# Side chains at the interface of a minibinder and a HicB family protein

The target is a HicB family protein: MNTMTCKGYAARIEYSDEDGLFVGHIAGIRDVVGFHGETVKELRSAFAEALDDYLETCARLNRPAQKPYSGKLSLRLTPELHASVAVKAQLANQSINQWVSEVLSREAHA

The starting binder has 69 residues: GKEPVLIIFAAPEKDDEEARKRLERQLRRFAREAVREAGLDGDLEEEIVKRMKANGSRALFRADGYDDQ

Co-folded model of the target and the binder:
């Protein structure tokens, strides 16, 4: 996984071979904050600029900047459900986390 | 989905003709990405480009494309 962080925000990074540049997007918020760069150094500078602009624009618009979700979730399950999930994950040759994440992904995108 | 979506883009500034053409292409690519990422109407791609050129690579859009211009 290729990520870059700045001021508590994380961005996912991809390389576009078609365009010969790195493409970054801040993850975990509904607003869209993107940045491009031809080198990692340029990409880091563009990330910082985009984020500063985002925060400044939010302040100017009297609009709170969105905070990214961490992607971490804690669940409290009954012992019976927990056992069932563990068995399902084992049969699928996955960790409990992997199995649960796949199920949640399907349901969240249904 | 009808809440406004803030769209921000940055790329290094370079001072030559090829860089300007590349920036135009990058901005258009980003507009397509923003439409996809924010779940906006695809018809808004060109309006995003227009606004970003006018407003220093930032624009505020509603999910259904409605706003006062």

All structures and binding effects described here are computed, and none has been measured.

## The first strand and the charged contacts

The binder variant I8T+A10N is predicted to reduce affinity relative to the starting design. Both positions lie in the binder's first strand, which pairs with a target strand through backbone hydrogen bonds. T8 keeps its share of those bonds but loses the isoleucine's contacts with target V33, D53 and Y54. N10 reaches the backbone of target A46 and gives up the backbone bond to target H36. These sites seem to suit nonpolar side chains. The starting design remains the parent, the best design so far, on which each variant is built.

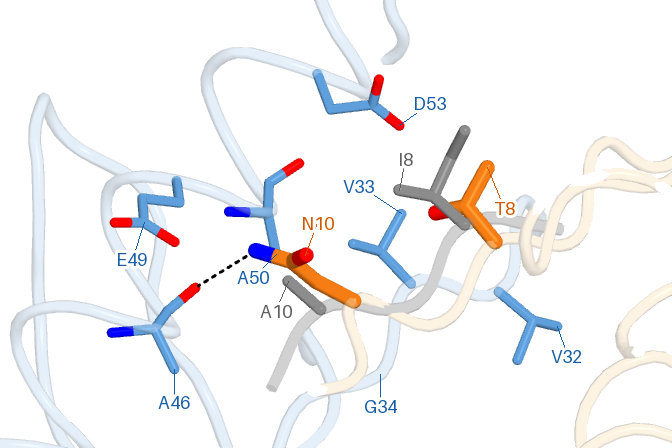
I8T and A10N near target V32, V33, G34, A46, E49, A50 and D53, with old side chains gray, new ones orange and target residues blue. Each close-up shows one of several predicted models, with close polar atoms joined by dashes; the discussion ignores those that don't recur across predictions.

With R29G+R58F, affinity is expected to decrease. Binder R58, in the second strand, forms a salt bridge with target D53, whereas phenylalanine finds no lasting partner. The bridge may be worth having even though it places R58 near the like charge of target R60. Binder R29 only grazes the target, but glycine could destabilize the first helix, where it sits. The parent stays.

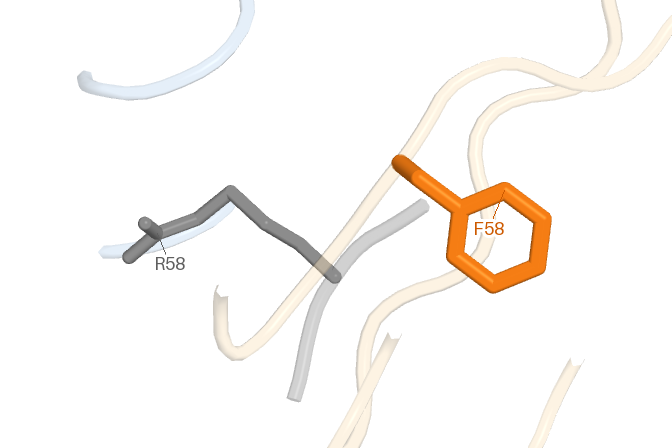
R58F, with the old binder laid onto the new pose and no target residue close enough to draw.

For K2P+Q26R, the predicted outcome is a gain of affinity. In the first helix, R26 keeps the glutamine's contacts with target L21 and H36, adds target V23, and takes over from binder R25 in forming a salt bridge with target D19. Arginine can lie along a nonpolar surface while presenting its charge to an acid. Loop position 2 has no steady contact before or after, so Q26R is the likelier cause, though it is not tested alone. Both substitutions enter the parent.

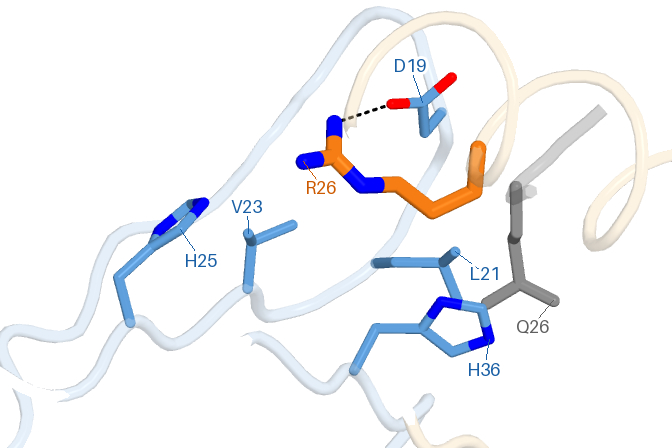
Q26R beside target D19, L21, V23, H25 and H36.

## The first helix and the strand pairing

The sequence containing E33R+A34G+E37I is predicted to bind far more loosely. In the parent's first helix, E33 hydrogen-bonds to target H25, A34 rests against target V32, and E37 pairs with target R12. The variant cannot be placed reliably on the target, so its contacts are unknown. Removing both acids while adding a flexible glycine plausibly undermines this part of the helix. The parent is kept.

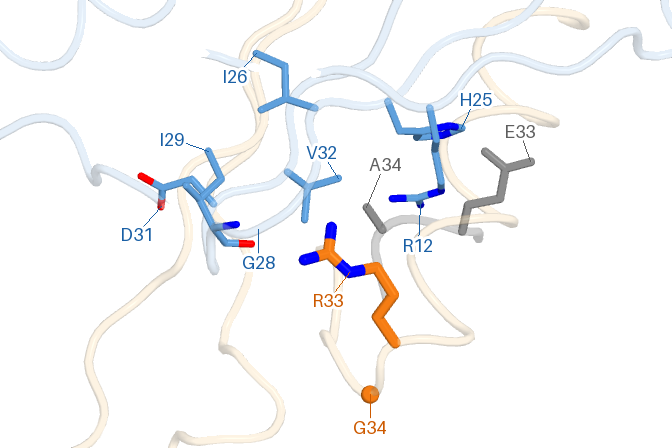
E33R and A34G, with the variant laid onto the parent's pose near target R12, H25, D31 and V32.

Comparing A10L+A38I+R58P with the parent, predicted binding strongly favors the parent. L10 adds contacts with target F35 and A46 but loses the backbone bond to target H36, and neighboring binder F9 leaves target G34 and F35. A larger side chain may wedge the paired strands apart. P58 touches target T57 but forfeits the bridge to target D53, and proline generally fits strands poorly. Helix position 38 only brushes target V32 in either form.

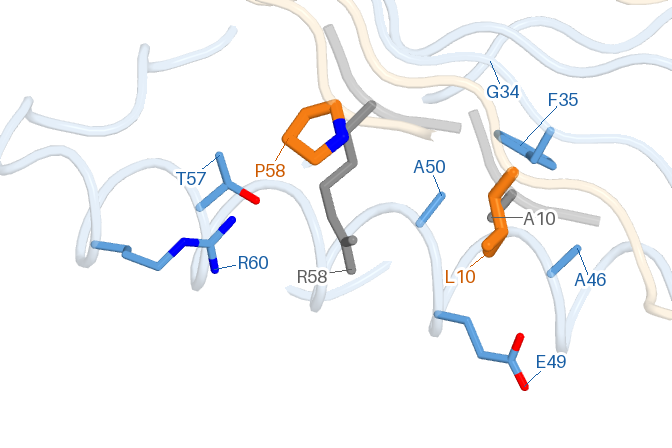
A10L and R58P with target G34, F35, A46, E49, A50, T57 and R60.

For L6N+R22H, computed affinity declines sharply. In the first strand, N6 gains hydrogen bonds to target D31 and R63 but loses the leucine's packing against target Y54 and T57. In the helix, H22 trades a salt bridge with target E38 for contact with target L21 and the backbone of target D19. The new hydrogen bonds apparently do not repay the lost packing and charge pairing, and neither substitution is kept.

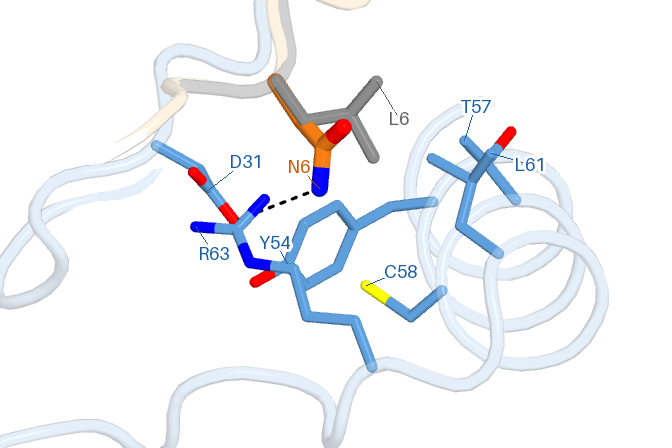
L6N among target D31, Y54, T57, C58, L61 and R63.

## Around the ends of the first strand

P4E+A11Y is modelled as a roughly affinity-neutral change. Loop position 4 bonds to target R63 through its backbone, which glutamate can do as well as proline. In the loop after the strand, Y11 loses the alanine's contact with target H36, and binder A10 loses its backbone bond to the same residue. New packing of binder R26 and R29 against target D19 may compensate. The parent is unchanged.

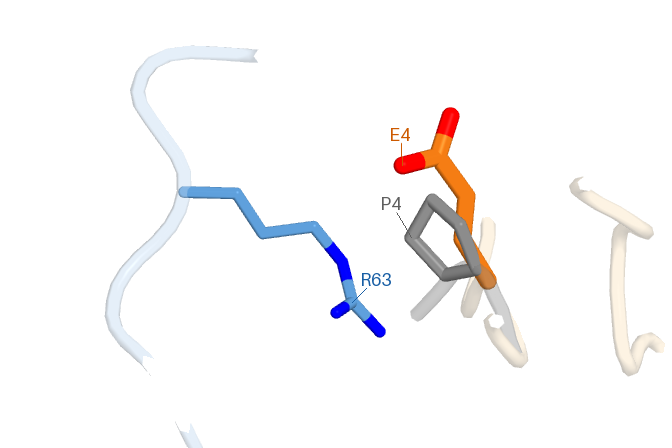
P4E next to target R63.

With A11N+R29Y, affinity is expected to fall steeply. N11 lets go of target H36, and binder A10 again loses its backbone bond there. In this parent, R29 forms salt bridges with target E18 and D19, which tyrosine exchanges for a hydrogen bond to target E14. A neutral ring is probably a poor match for that acidic loop. The variant is dropped.

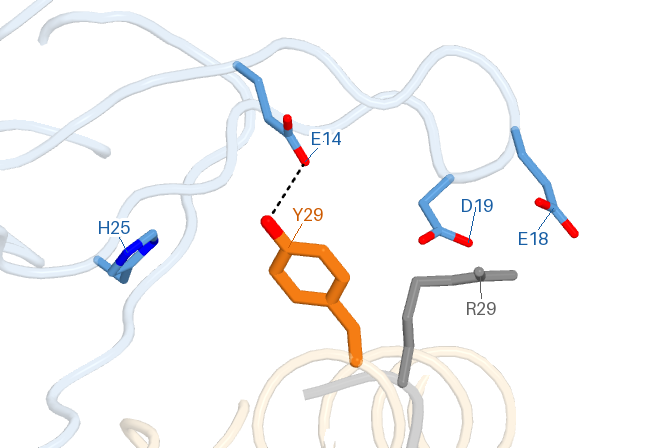
R29Y near target E14, E18, D19 and H25.

For A10M+A34Y, the prediction is a large loss of affinity, so the parent stands. M10 reaches target F35 and D53 but, like asparagine and leucine before it, gives up the backbone bond to target H36. Y34 barely reaches target V32, against which alanine sits closely. Both sites appear to need a small side chain that lets the backbone approach the target.

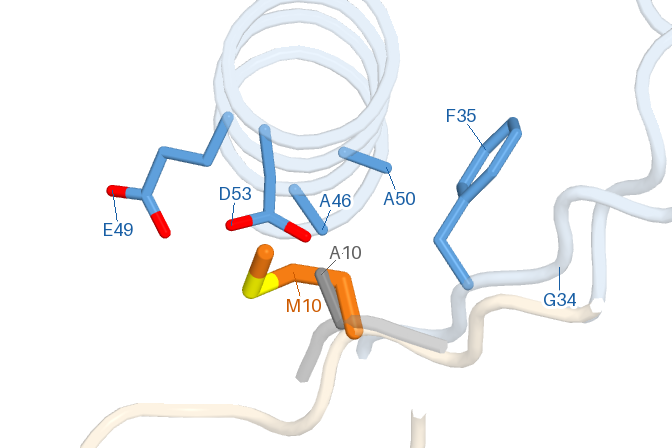
A10M with target G34, F35, A46, E49, A50 and D53.

The sequence containing A11Y+E45Y is predicted to bind more loosely and is set aside. Y11 again loses target H36, along with the neighboring backbone bond. Position 45, in the second helix, makes no steady contact as either residue. Since A11Y is about neutral when paired with P4E, the contacts do not clearly explain the difference.

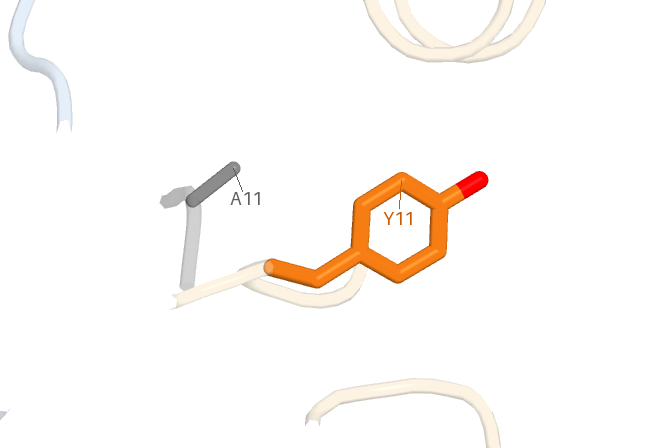
A11Y, with the old binder laid onto the new pose and no target residue within drawing range.

## The helix face along the acidic loop and the sheet

Between D16S+R29K and the parent, the predicted advantage goes to the variant. K29 keeps the salt bridges to target E18 and D19, while loop position 16 stays out of steady contact. Binder R22, R25 and R26 all gain contacts with target D19, although binder K14 loses its bridge to target E38. The helix may settle better against the acidic loop, and removing an aspartate may suit this negatively charged surface. Both substitutions are carried forward.

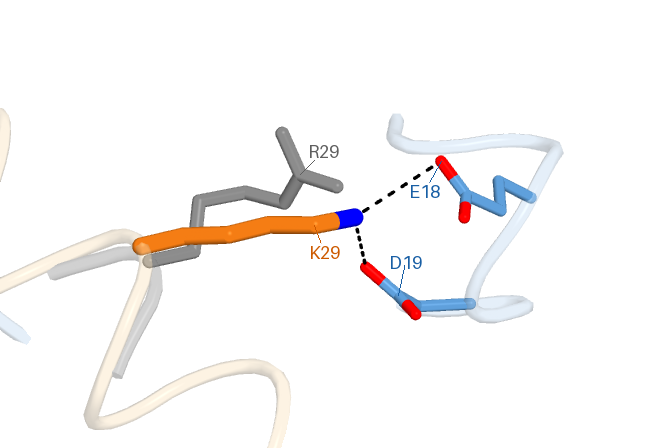
R29K facing target E18 and D19.

For R22Y+L23Y+K29H, modelled affinity declines greatly. Y22 still lies against target D19 and L21 but cannot form the salt bridge to target E38. H29 loses the bridges to target E18 and D19, and Y23 loses the leucine's faint touch on target H36. Stripping positive charge from this helix face is the likely cost. The parent stays.

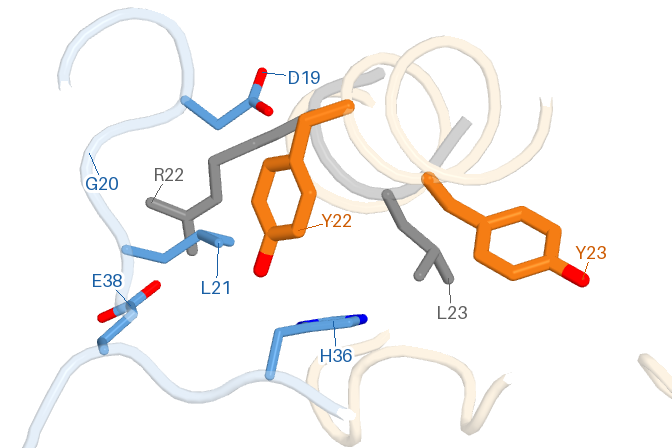
R22Y and L23Y near target D19, G20, L21, H36 and E38.

A11I+F30Y is predicted to be a strongly affinity-reducing change. I11 retains contact with target H36. The parent's F30 reaches from the helix to cover target H25, V32, V33 and G34, whereas Y30 moves over to hydrogen-bond with target F35 and H36. Binder I8 and F9 also lose some packing. Satisfying the new hydroxyl may pull the ring off its nonpolar seat. Neither substitution is kept.

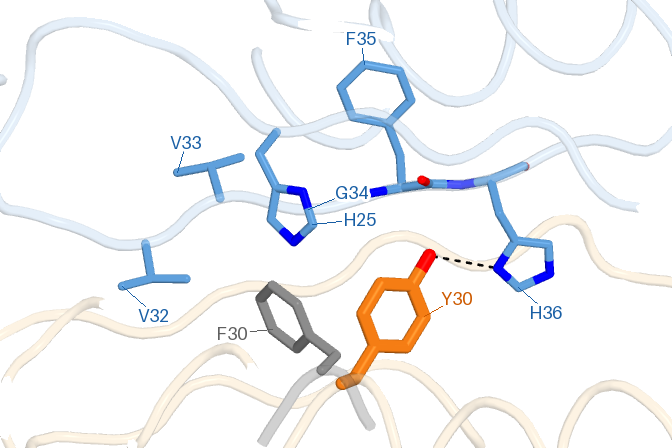
F30Y with target H25, V32, V33, G34, F35 and H36.

## The first strand and its neighbors

With L6F+A11Q, affinity is expected to drop substantially. F6 keeps its backbone bonds but leaves target Y54 and T57 for target C58, L61 and R63, suggesting that the ring does not fit the leucine's niche. Q11 loses target H36, and binder I8 withdraws from target A50 and D53. The parent is retained.

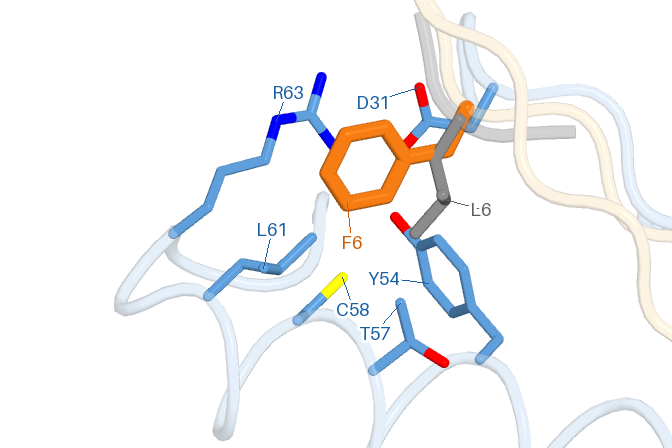
L6F among target D31, Y54, T57, C58, L61 and R63.

For F9H+E33Y, the predicted outcome is a loss of affinity. The binder shifts on the target, and H9 faces target A46, E49 and A50, roughly where binder A10 sits in the parent. Binder V5 replaces L6 against target D31, as though the strand has slipped by one residue. Y33 lies against target H25 and V32 without the glutamate's hydrogen bond. The variant is discarded.

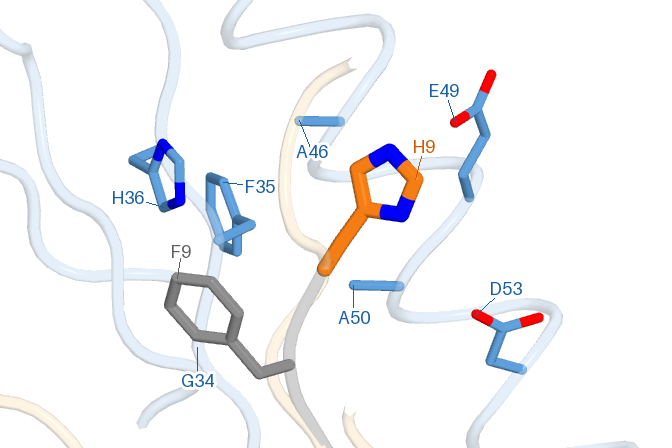
F9H with target G34, F35, H36, A46, E49, A50 and D53.

The sequence containing R22K+F30R is computed to bind much more loosely. K22 touches target L21 but no longer bridges to target E38, so positive charge alone does not secure that pairing. Arginine at binder position 30 loses all of the phenylalanine's packing, probably because a charge is costly to bury there. The parent stays.

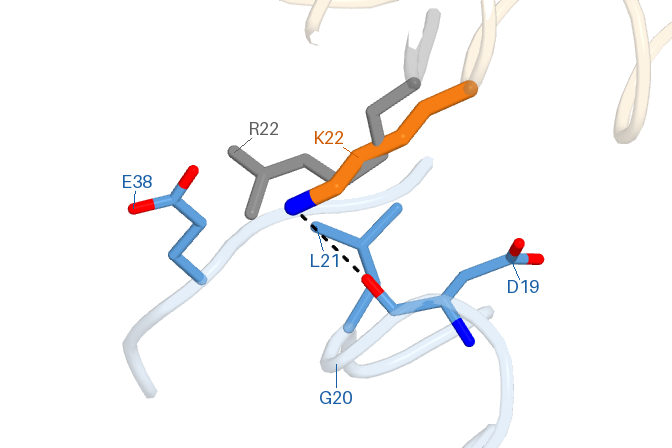
R22K near target D19, G20, L21 and E38.

Setting F9Y+F61I+Y66E against the parent, predicted binding favors the variant. Y9 preserves the ring's contacts with target G34, F35 and H36 and adds a hydrogen bond to that histidine. In contrast to F30Y, the hydroxyl finds a partner while the ring keeps its neighbors. Binder positions 61, in the second strand, and 66, in a loop, have no steady target contact, though they could act through the fold. All three substitutions join the parent.

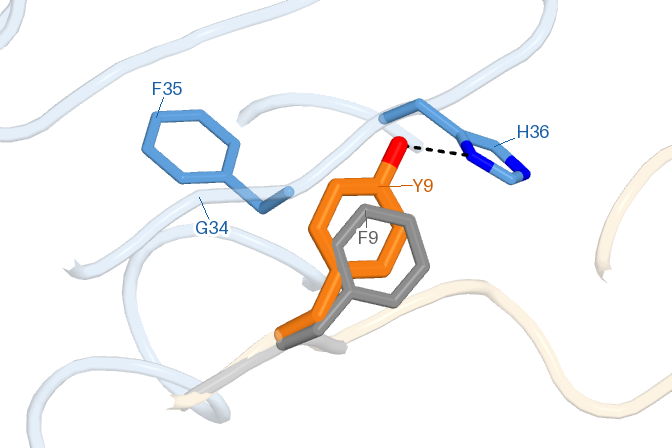
F9Y against target G34, F35 and H36.

For K14L+L23A, predicted affinity declines. In this parent, loop residue K14 forms salt bridges with target E38 and E42, and leucine engages neither. Position 23 only skims target H36 before and after, so the lost charge is the more visible explanation, although alanine could also loosen the binder's own packing. The parent is kept.

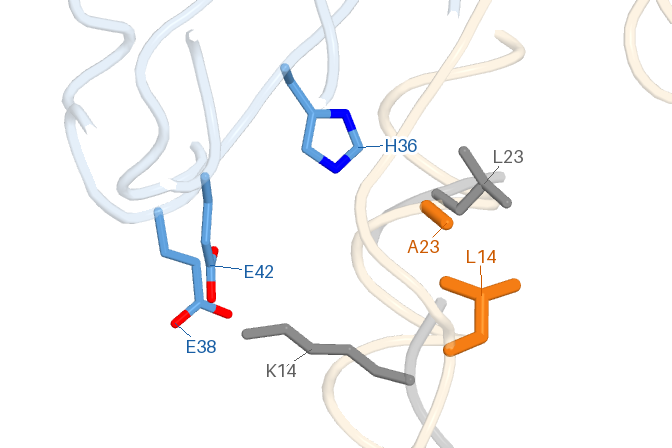
K14L and L23A near target H36, E38 and E42.

V5L+Y9N is predicted to reduce affinity severely and is not adopted. In the parent's strand, V5 only brushes target R30, D31 and V32, while Y9 lies across target G34, F35 and H36. Losing that ring is the likelier cause, but the variant yields no trustworthy arrangement of the complex in which to check this.

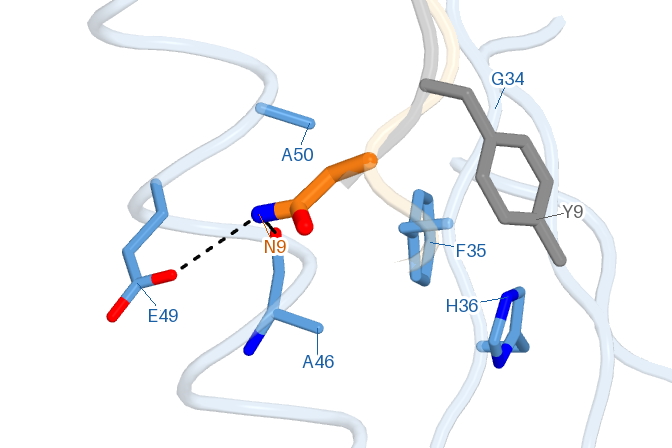
Y9N with target G34, F35, H36, A46, E49 and A50.

## The whole interface

The best design carries K2P+F9Y+D16S+Q26R+R29K+F61I+Y66E and is predicted to bind far better than the start.

Its sequence is: GPEPVLIIYAAPEKDSEEARKRLERRLRKFAREAVREAGLDGDLEEEIVKRMKANGSRALIRADGEDDQ

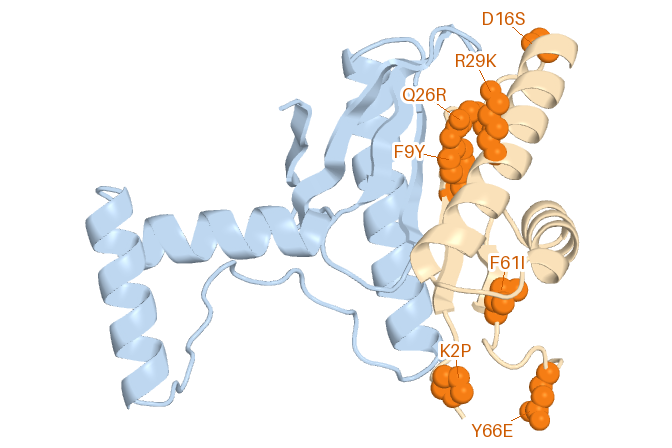
The final complex, with the target pale blue, the binder pale orange and the side chains that differ from the start as orange spheres.

Every variant combines substitutions, so preferences at single positions are inferences. The predictions favor a binder strand whose positions 6, 8 and 10 pair with the backbone of target V32, G34 and H36. They favor aliphatic side chains at binder positions 6 and 8, against target Y54 and T57, and alanine at 10 and 11. Binder position 9 does best with tyrosine, which both packs and hydrogen-bonds against target H36.

On the binder's first helix, the predictions favor phenylalanine at 30 and alanine at 34 over target V32. Around that center they favor complementary charge: binder R26 and K29 toward the target's E18 and D19 loop, binder K14 and R22 toward the target's E38 and E42 patch, and binder R58 toward target D53. Binder E33 and E37 are best left facing target H25 and R12.

The predictions argue against enlarging binder positions 10 and 34, putting small polar residues at 6, 8 or 9, adding a hydroxyl or a charge at 30, and replacing the salt-bridging residues with neutral ones. Extra side-chain contacts seldom appear to help when the strand pairing gives way to make room for them.